User: The target is a transglycosylase SLT domain-containing protein from Burkholderiales, possibly a single domain of it: MKRLGPILLLVLSLSSPTAHADCLDDAAAYHRVDGALLRSIALHESHMNPLAINRNRDGSQDLGLMQINSAHLPRLARYGITRQQLLDACINAYVGAWILHANIDRFGATWRAVGAYNATTPAKQLRYANQIYTRWQSLQRAALP

The starting design is a 63-residue minibinder: MSELVSEESESELQRAKRQAYERQRRENPELARVLGALDAMFRDFLSSSDSDDDDLFRDRDRD

Computed backbone of the complex, before any changes:
């Protein structure tokens, strides 16, 4: 009996999409943002890949599960959060949720706050928000019994 | 619109934060430290209303 318990725990702790979703749900609750919204952003941004790295035209990079822009690194460093930590799925999820929470504080609980995760230009904000909304609708449908 | 934010009360939010912190302290001490850092960072964000927020609101145009 004791042999099966440790083996099962190790297997369940191996990287799975459900494990990343748990961190996203925890991060969303921590920052008072919708969990399906946070999962929709992560799915859109990295396809749930915590090791994703992409480059932007201005030379900045988008890092990890929530594609945190490297422009955030100086602020994060002031509070002891490093670039390498952004490749940890759970740390990245909590930082991404923090950013979304800050957007909601600034712009209100509106889809503009979601668009602001991607852009400052209204047309780009709207396009991004519509892409996230489409994924959000799919997750809501999948959650029905 | 409420679908974008949790509808939890302030005391429920504090309870949820404590529970998340306590769980992560046992399972992921690094993450628990980050949670404290993020709380401090948000407190400073709320008291800041100037140009120090340029890093938060940027265009992300992929290469």

Where does it sit?

Reply: Its second helix lies against a largely hydrophobic target surface around Tyr79, Ile91, Tyr94 and Trp98. Its opening loop and first helix run past target Tyr30 and Arg32, and its charged tail reaches target Glu45, Asp62 and Lys124. All structures and changes in binding described here are computed, and none has been confirmed by measurement.

User: Take p.Leu13Met + p.Leu38His + p.Arg58Leu. Binder Leu13 touches target Arg32, Leu38 nestles among target His31, Ile81, Tyr94, Val95 and Trp98, and Arg58 pairs with target Asp58. What happens?

Reply: The design ranks far worse, so the start remains the running best. His38 hydrogen-bonds to target His31 but loses Ile81, Met13 has no lasting contact, and Leu58 cannot form the salt bridge. A polar ring in a greasy pocket is a plausible cost, though all three replacements may contribute.

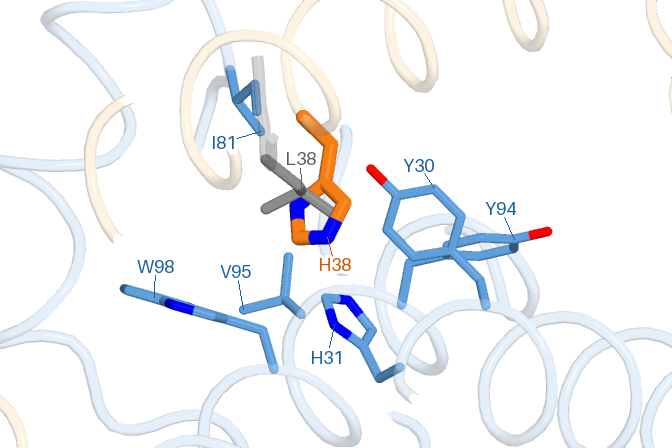
Binder p.Leu38His near target His31, Tyr94 and Trp98, with the old side chain gray, the new one orange and target residues blue. These views use one predicted model apiece and draw its polar contacts as dashes; the text goes by what most predictions agree on, which may be fewer bonds.

User: What about p.Met1Thr + p.Glu3Pro + p.Glu30Gln? In the binder's opening loop, Met1 is free and Glu3 grazes target Asp34 and Trp136. Glu30 hydrogen-bonds to target Gln85 and touches Ile91.

Reply: The ranking is essentially unchanged, and nothing is kept. Thr1 stays free, Pro3 rests on target Trp136, and Gln30 retains Ile91 without the hydrogen bond, which suggests that bond is dispensable.

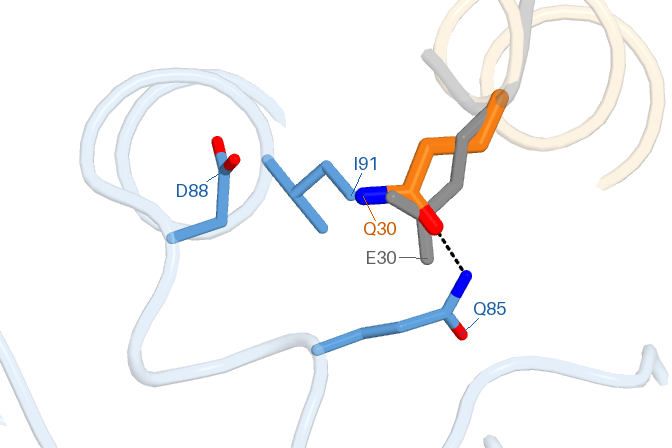
Binder p.Glu30Gln beside target Gln85, Asp88 and Ile91.

User: And p.Phe42Leu + p.Leu46Phe + p.Asp61Ser? Binder Phe42 lies on target Trp98, His101 and Ala102, Leu46 skims target Asp105, and Asp61 pairs with target Lys124.

Reply: The calculation strongly disfavors this design, and it is dropped. It cannot be placed reliably on the target, so there are no new contacts to interpret. Losing an aromatic ring and a charge pair together could be responsible.

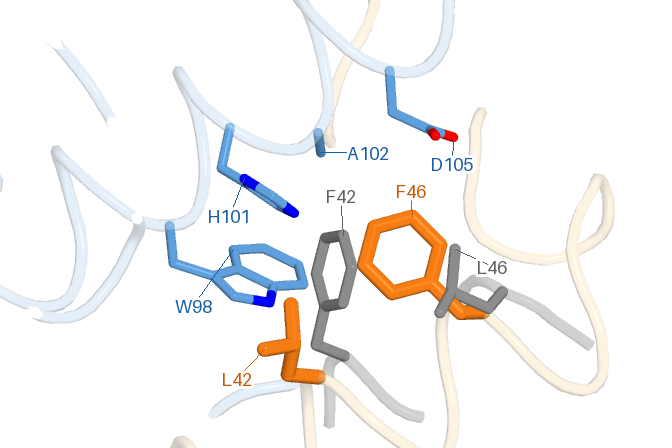
Binder p.Phe42Leu + p.Leu46Phe with target Trp98, His101, Ala102 and Asp105.

User: How does p.Ser6Asn + p.Glu8Met fare? Both are in the binder's opening loop, where Ser6 touches target Arg32 and Glu8 has no regular partner.

Reply: It ranks about level with the start, which stays in place. Neither new side chain settles on the target. Binder Glu10 also loses its salt bridge to target Arg32, so that pairing seems to matter little here.

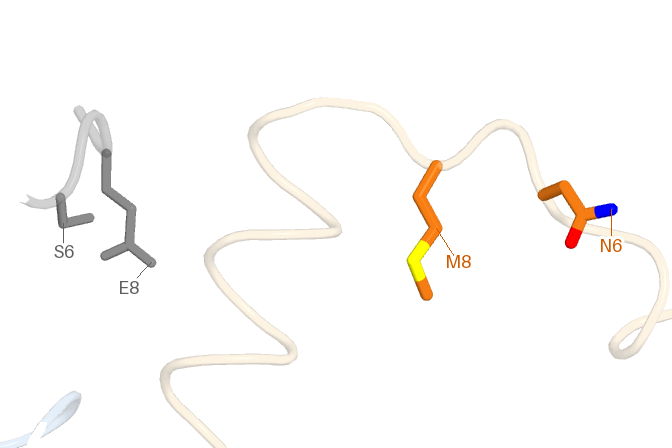
Binder p.Ser6Asn + p.Glu8Met, with the old binder laid onto the new pose and no target residue close enough to draw.

User: Consider p.Gln24Tyr + p.Asp53Asn. Gln24, in the binder's first helix, just reaches target Asp26, while Asp53, in the third, pairs with target Arg106.

Reply: The modelled interface improves, and this becomes the running best. Tyr24 hydrogen-bonds to target Asp26 and leans on Tyr94, while Asn53 trades the salt bridge for a hydrogen bond to target Arg75. The tyrosine probably adds useful packing, but the two effects cannot be separated.

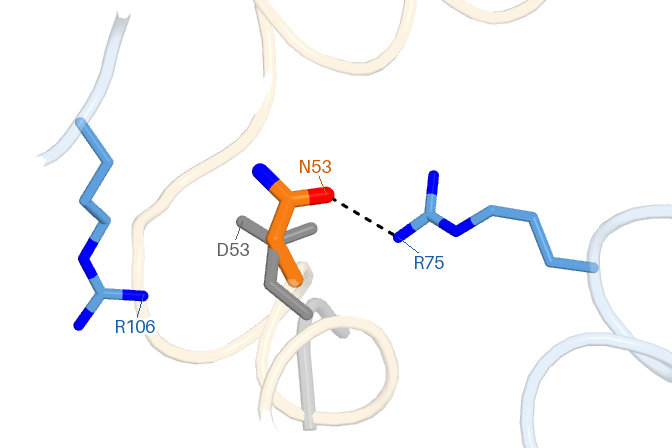
Binder p.Asp53Asn with target Arg75 and Arg106.

User: What follows from p.Glu10Trp + p.Leu13Ile + p.Leu46His? Binder Glu10 pairs with target Arg32, Leu13 rests against that arginine, and Leu46 skims target Asp105.

Reply: This is a poorer predicted binder and is set aside. His46 gains a hydrogen bond to target Asp105, but Trp10 and Ile13 find no stable partners. Loosening the first helix's hold on target Arg32 may outweigh the new bond.

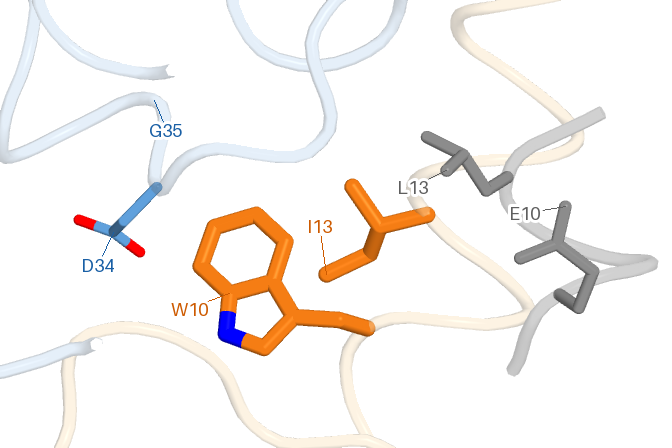
Binder p.Glu10Trp + p.Leu13Ile near target Asp34 and Gly35, with the old binder laid onto the new pose.

User: And p.Ala20Glu + p.Phe45Thr? Binder Ala20 sits against target Tyr30, and Phe45 covers target Trp98, Ala102 and Asp105.

Reply: The modelled interface deteriorates sharply, so neither is kept. The binder shifts, Glu20 leaves target Tyr30, and Thr45 hydrogen-bonds to target Arg75 while retaining only Trp98 of the old partners. Glutamate may be too large and charged for its spot, and threonine too small to replace a ring.

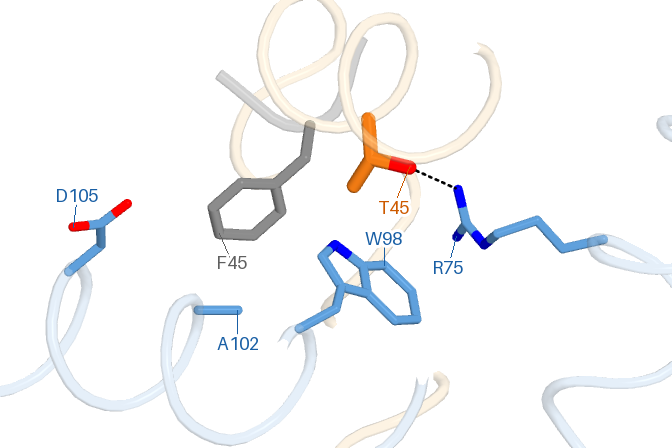
Binder p.Phe45Thr with target Arg75, Trp98, Ala102 and Asp105.

User: What about p.Glu10Ala + p.Asp54Asn + p.Arg62Glu? Binder Glu10 pairs with target Arg32, and Asp54 brushes target Arg106. Binder Arg62 bridges target Glu45 and Asp62 and hydrogen-bonds to Gln67.

Reply: It ranks worse, and the running best stands. Ala10 loses its partner, Asn54 remains marginal, and Glu62 hardly meets the target. Putting a negative charge beside the target's carboxylates is the likeliest cause.

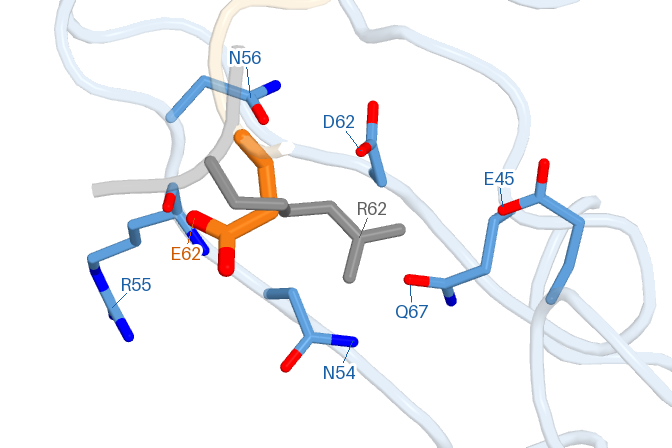
Binder p.Arg62Glu near target Glu45, Asp62 and Gln67.

User: Take p.Glu3Pro + p.Glu8Met + p.Leu31Ile. Binder Glu3 now touches target Trp136, Glu8 grazes target Ala29 and Arg32, and Leu31 lies on target Cys90, Ile91 and Tyr94.

Reply: The calculation favors this design, and all three carry forward. Pro3 keeps target Trp136, while Met8 settles on target Ala29 and its backbone hydrogen-bonds to Arg32. Ile31 actually makes lighter contact than leucine. A better-seated opening loop might account for the gain, yet Pro3 and Met8 each appear in an earlier neutral design, so the cause is uncertain.

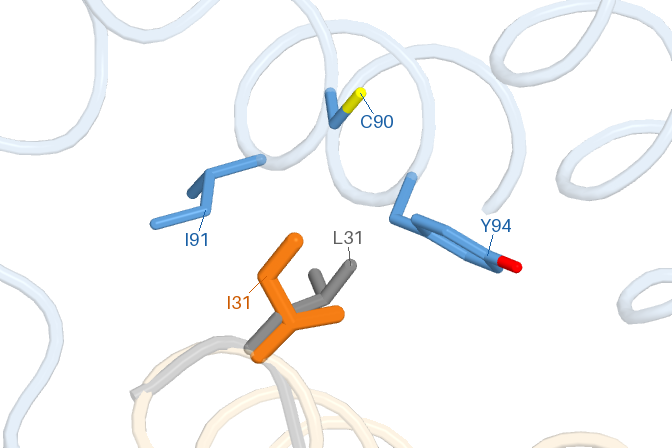
Binder p.Leu31Ile with target Cys90, Ile91 and Tyr94.

User: How about p.Leu35Trp + p.Ala37Ile + p.Arg62Lys? Binder Leu35 touches target Tyr30 and Tyr94, Ala37 touches target Tyr79 and Ile81, and Arg62 bridges target Glu45 and Asp62.

Reply: The combination is predicted to impair binding greatly and is discarded. Trp35 and Ile37 keep the old partners, though their bulk may crowd the helix. Lys62 holds target Asp62 but loses Glu45 and Gln67, plausibly because one amino group cannot span as many partners as arginine's broad guanidinium.

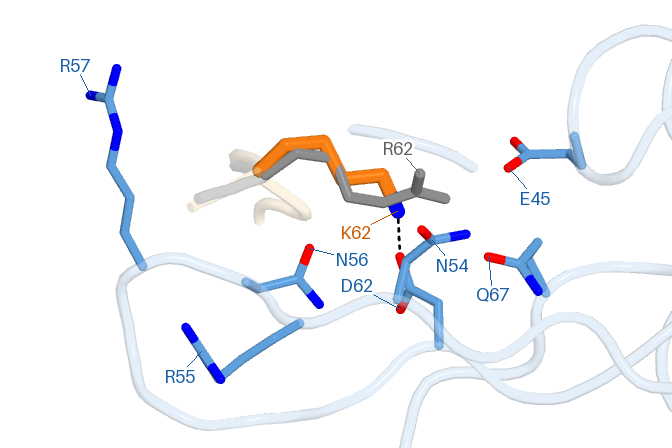
Binder p.Arg62Lys near target Glu45, Arg57, Asp62 and Gln67.

User: And p.Glu30Leu + p.Phe42Tyr? Binder Glu30 meets target Gln85 and Ile91, and Phe42 lies on target Trp98, His101 and Ala102.

Reply: The calculation shows no real preference, so the running best is unchanged. Leu30 touches both old partners without a hydrogen bond. Tyr42 stays on target Trp98 and His101 and hydrogen-bonds to His101 and Asp105. Preserving the ring seems sufficient, with no evident net reward for the hydroxyl.

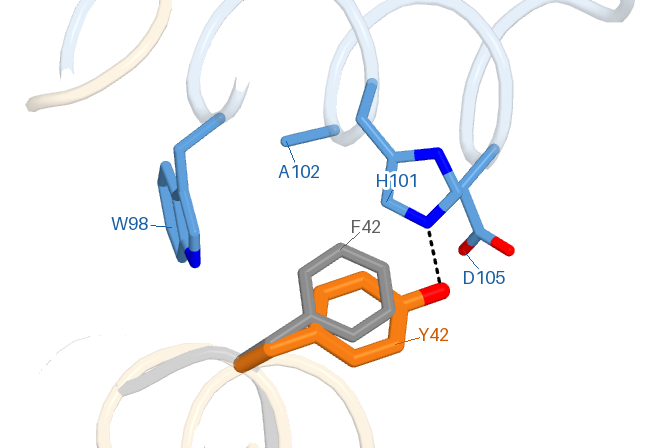
Binder p.Phe42Tyr with target Trp98, His101, Ala102 and Asp105.

User: What does p.Leu35Met + p.Phe42Gly + p.Phe45Thr do? Binder Leu35 touches target Tyr30 and Tyr94, and both phenylalanines cover target Trp98 and Ala102.

Reply: It gives a much poorer predicted binder, which is not retained. Met35 keeps both tyrosines, but Gly42 scarcely reaches target Trp98, and Thr45 only hydrogen-bonds to target Arg75. Removing both rings probably uncovers the hydrophobic patch, and glycine may also weaken the helix.

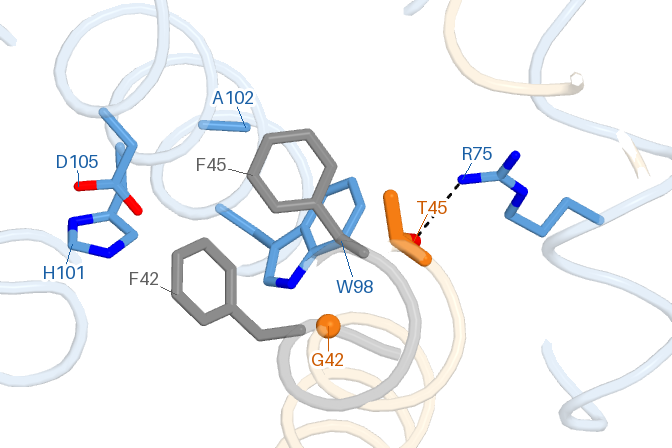
Binder p.Phe42Gly + p.Phe45Thr with target Arg75, Trp98, His101, Ala102 and Asp105.

User: Consider p.Tyr24Met + p.Arg60Lys + p.Asp61Pro. Binder Tyr24 now hydrogen-bonds to target Tyr94, and Arg60 bridges target Glu45 and Asp62. Asp61 pairs with target Lys124 and makes a backbone hydrogen bond with Arg57.

Reply: This ranks far worse and goes no further. Met24 touches target Tyr94 without the hydrogen bond, and Lys60 keeps target Glu45 but loses Asp62. Pro61, lacking both a charge and a backbone NH, gives up the salt bridge and the backbone bond. The tail's disrupted network is a likely contributor.

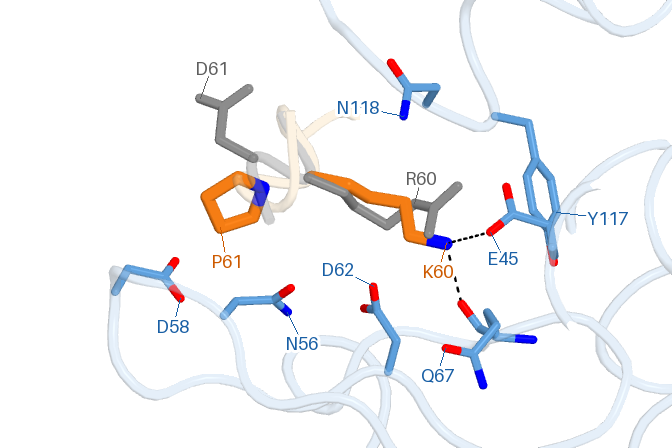
Binder p.Arg60Lys + p.Asp61Pro near target Glu45, Asn56, Asp58, Asp62 and Asn118.

User: What about p.Met41Gln + p.Arg62Lys? Binder Met41 fits among target Arg75, Leu76, Tyr79 and Trp98, while Arg62 engages target Glu45, Asp62 and Gln67.

Reply: It is heavily disfavored, and the running best holds. No dependable bound arrangement emerges, so contacts cannot explain the result. A polar amide in a mostly hydrophobic pocket may compound the loss of arginine.

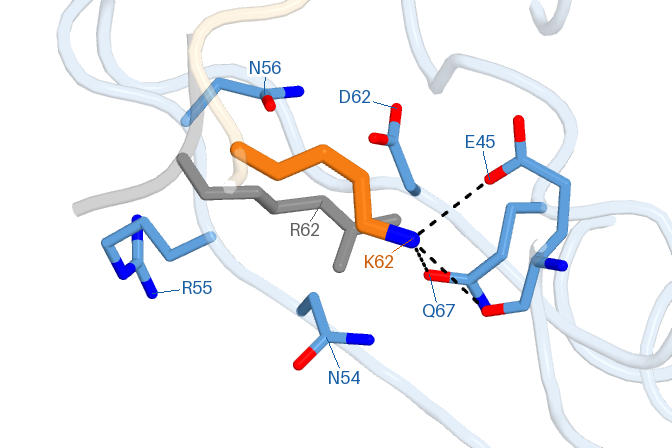
Binder p.Arg62Lys with target Glu45, Asn54, Asp62 and Gln67.

User: And p.Leu13Arg + p.Ala37Val? Binder Leu13 rests on target Arg32, and Ala37 on target Tyr79 and Ile81.

Reply: Predicted binding is about the same, and neither is adopted. Arg13 keeps target Arg32 and hydrogen-bonds to the backbone of Ala29 and Tyr30. Val37 retains target Tyr79 but loses Ile81, as does binder Leu38. Gains and losses may cancel.

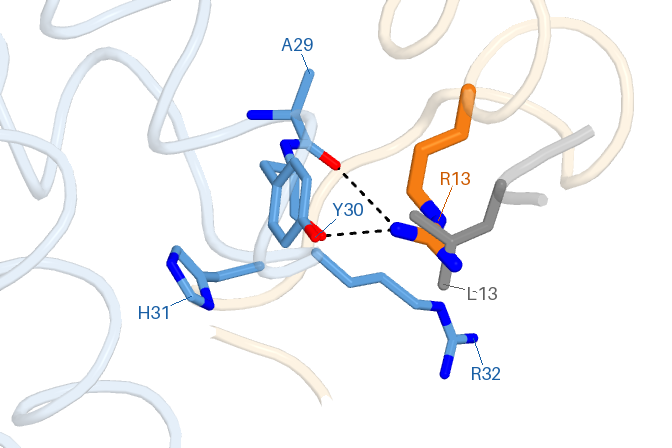
Binder p.Leu13Arg with target Ala29, Tyr30, His31 and Arg32.

User: Take p.Leu4Pro + p.Leu13Trp + p.Ala16Leu. Binder Leu4 makes a backbone hydrogen bond with target Asp34 and touches Leu37, Thr110, Trp111 and Val114. Leu13 rests on target Arg32, and Ala16 is free.

Reply: These replacements are predicted to improve binding, giving a new running best. Pro4 lies against target Asp34, Trp111 and Trp136, and binder Pro3 moves onto target Ala109 and Thr110. Trp13 keeps target Arg32 and hydrogen-bonds to the backbone of Tyr30, while Leu16 reaches target Ala29. A stiffer loop and fuller helix packing could both help.

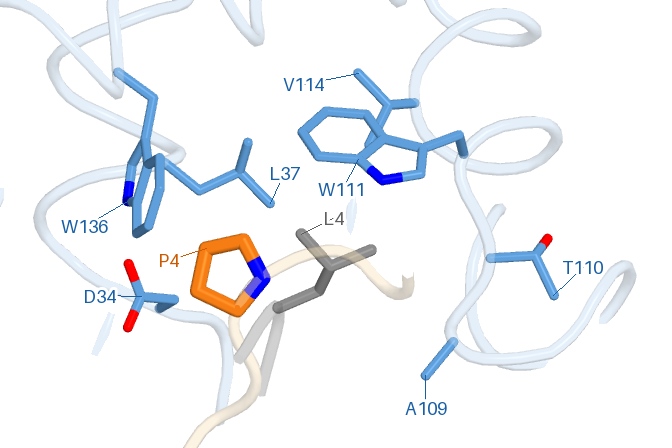
Binder p.Leu4Pro near target Asp34, Leu37, Thr110, Trp111 and Trp136.

User: How does p.Lys17Glu + p.Asp39Phe fare? Both binder residues touch target Tyr30, and Asp39 also hydrogen-bonds to it.

Reply: The modelled interface deteriorates markedly, and both are left behind. Glu17 now hydrogen-bonds to target Tyr30, and Phe39 contacts Tyr30 and Tyr94, so local contacts do not explain the drop. Farther away, binder Pro4 loses target Trp111 and Trp136, which may reflect an altered fit.

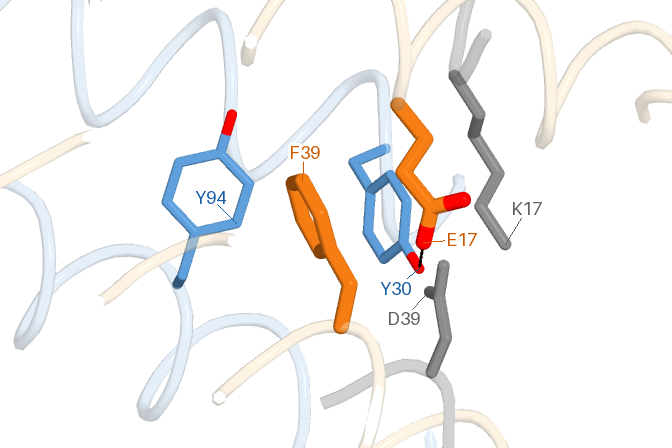
Binder p.Lys17Glu + p.Asp39Phe with target Tyr30 and Tyr94.

User: And p.Lys17Trp + p.Phe45Leu? Binder Lys17 lies along target Tyr30, and Phe45 covers target Trp98, Ala102 and Asp105.

Reply: The design ranks much worse and is dropped. Trp17 finds no lasting partner, and Leu45 reaches only target Trp98. As with threonine, a smaller side chain at 45 seems unable to cover the patch, although the lost lysine contact may also count.

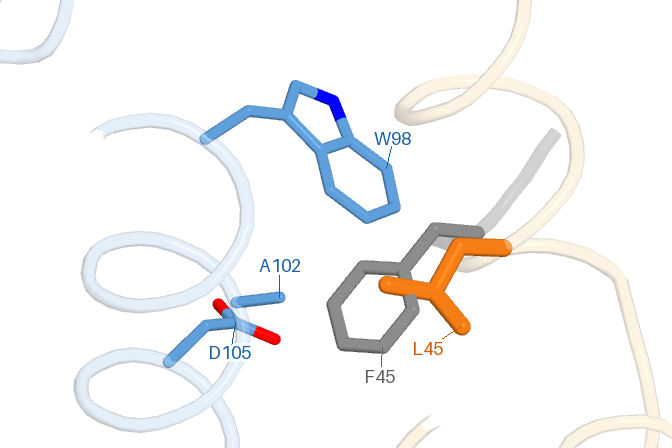
Binder p.Phe45Leu with target Trp98, Ala102 and Asp105.

User: What about p.Tyr24Phe + p.Leu46His? Binder Tyr24 touches and hydrogen-bonds to target Tyr94, while Leu46 skims target Asp105.

Reply: The calculation strongly disfavors the pair, so the running best stays. Phe24 only grazes target Tyr94, and His46 again hydrogen-bonds to target Asp105. The tyrosine hydroxyl may hold its ring in place, but His46 also appears in another poorer design and could share responsibility.

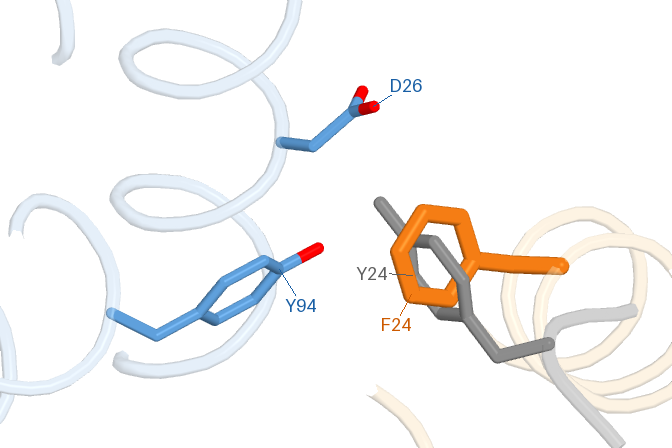
Binder p.Tyr24Phe with target Asp26 and Tyr94.

User: Which design comes out best overall?

Reply: The one carrying p.Glu3Pro + p.Leu4Pro + p.Glu8Met + p.Leu13Trp + p.Ala16Leu + p.Gln24Tyr + p.Leu31Ile + p.Asp53Asn. It ranks far better than the start, and its interface is predicted with confidence. Its sequence is: MSPPVSEMSESEWQRLKRQAYERYRRENPEIARVLGALDAMFRDFLSSSDSDNDDLFRDRDRD

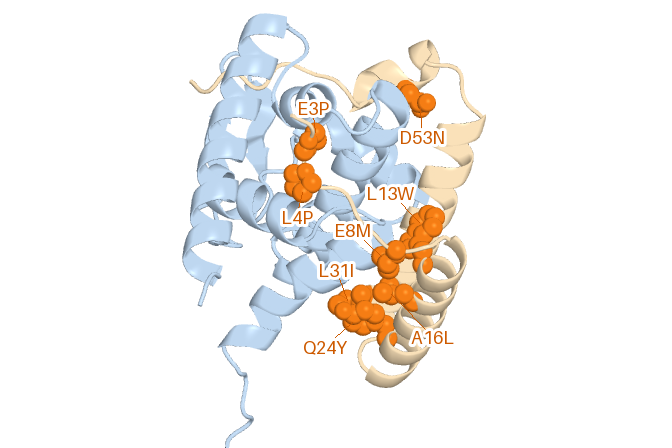
The whole final complex, with the target pale blue, the binder pale orange and side chains that differ from the start as orange spheres.

User: So what does this target want from a binder?

Reply: The predictions favor a hydrophobic helix face around target Trp98, with binder Leu38, Met41, an aromatic ring at 42 and Phe45. In the tail, they favor binder Arg60 and Arg62 against target Glu45 and Asp62, and Asp61 against target Lys124. Around target Tyr30 and Tyr94, they favor keeping binder Lys17, Ala20, Asp39 and the added Tyr24.

The modelled gains lie mostly toward the binder's N-terminus, with prolines at 3 and 4 near target Trp111, and Met8, Trp13 and Leu16 along target Ala29 to Arg32. Binder position 30 appears tolerant.

The calculation disfavors designs that put polar residues at binder positions 38 or 41, shrink the rings at 42 or 45, or exchange the tail's arginines even for lysine. An extra hydrogen bond does not reliably make up for lost packing. Because every design changes several residues, these preferences for individual positions remain inferences.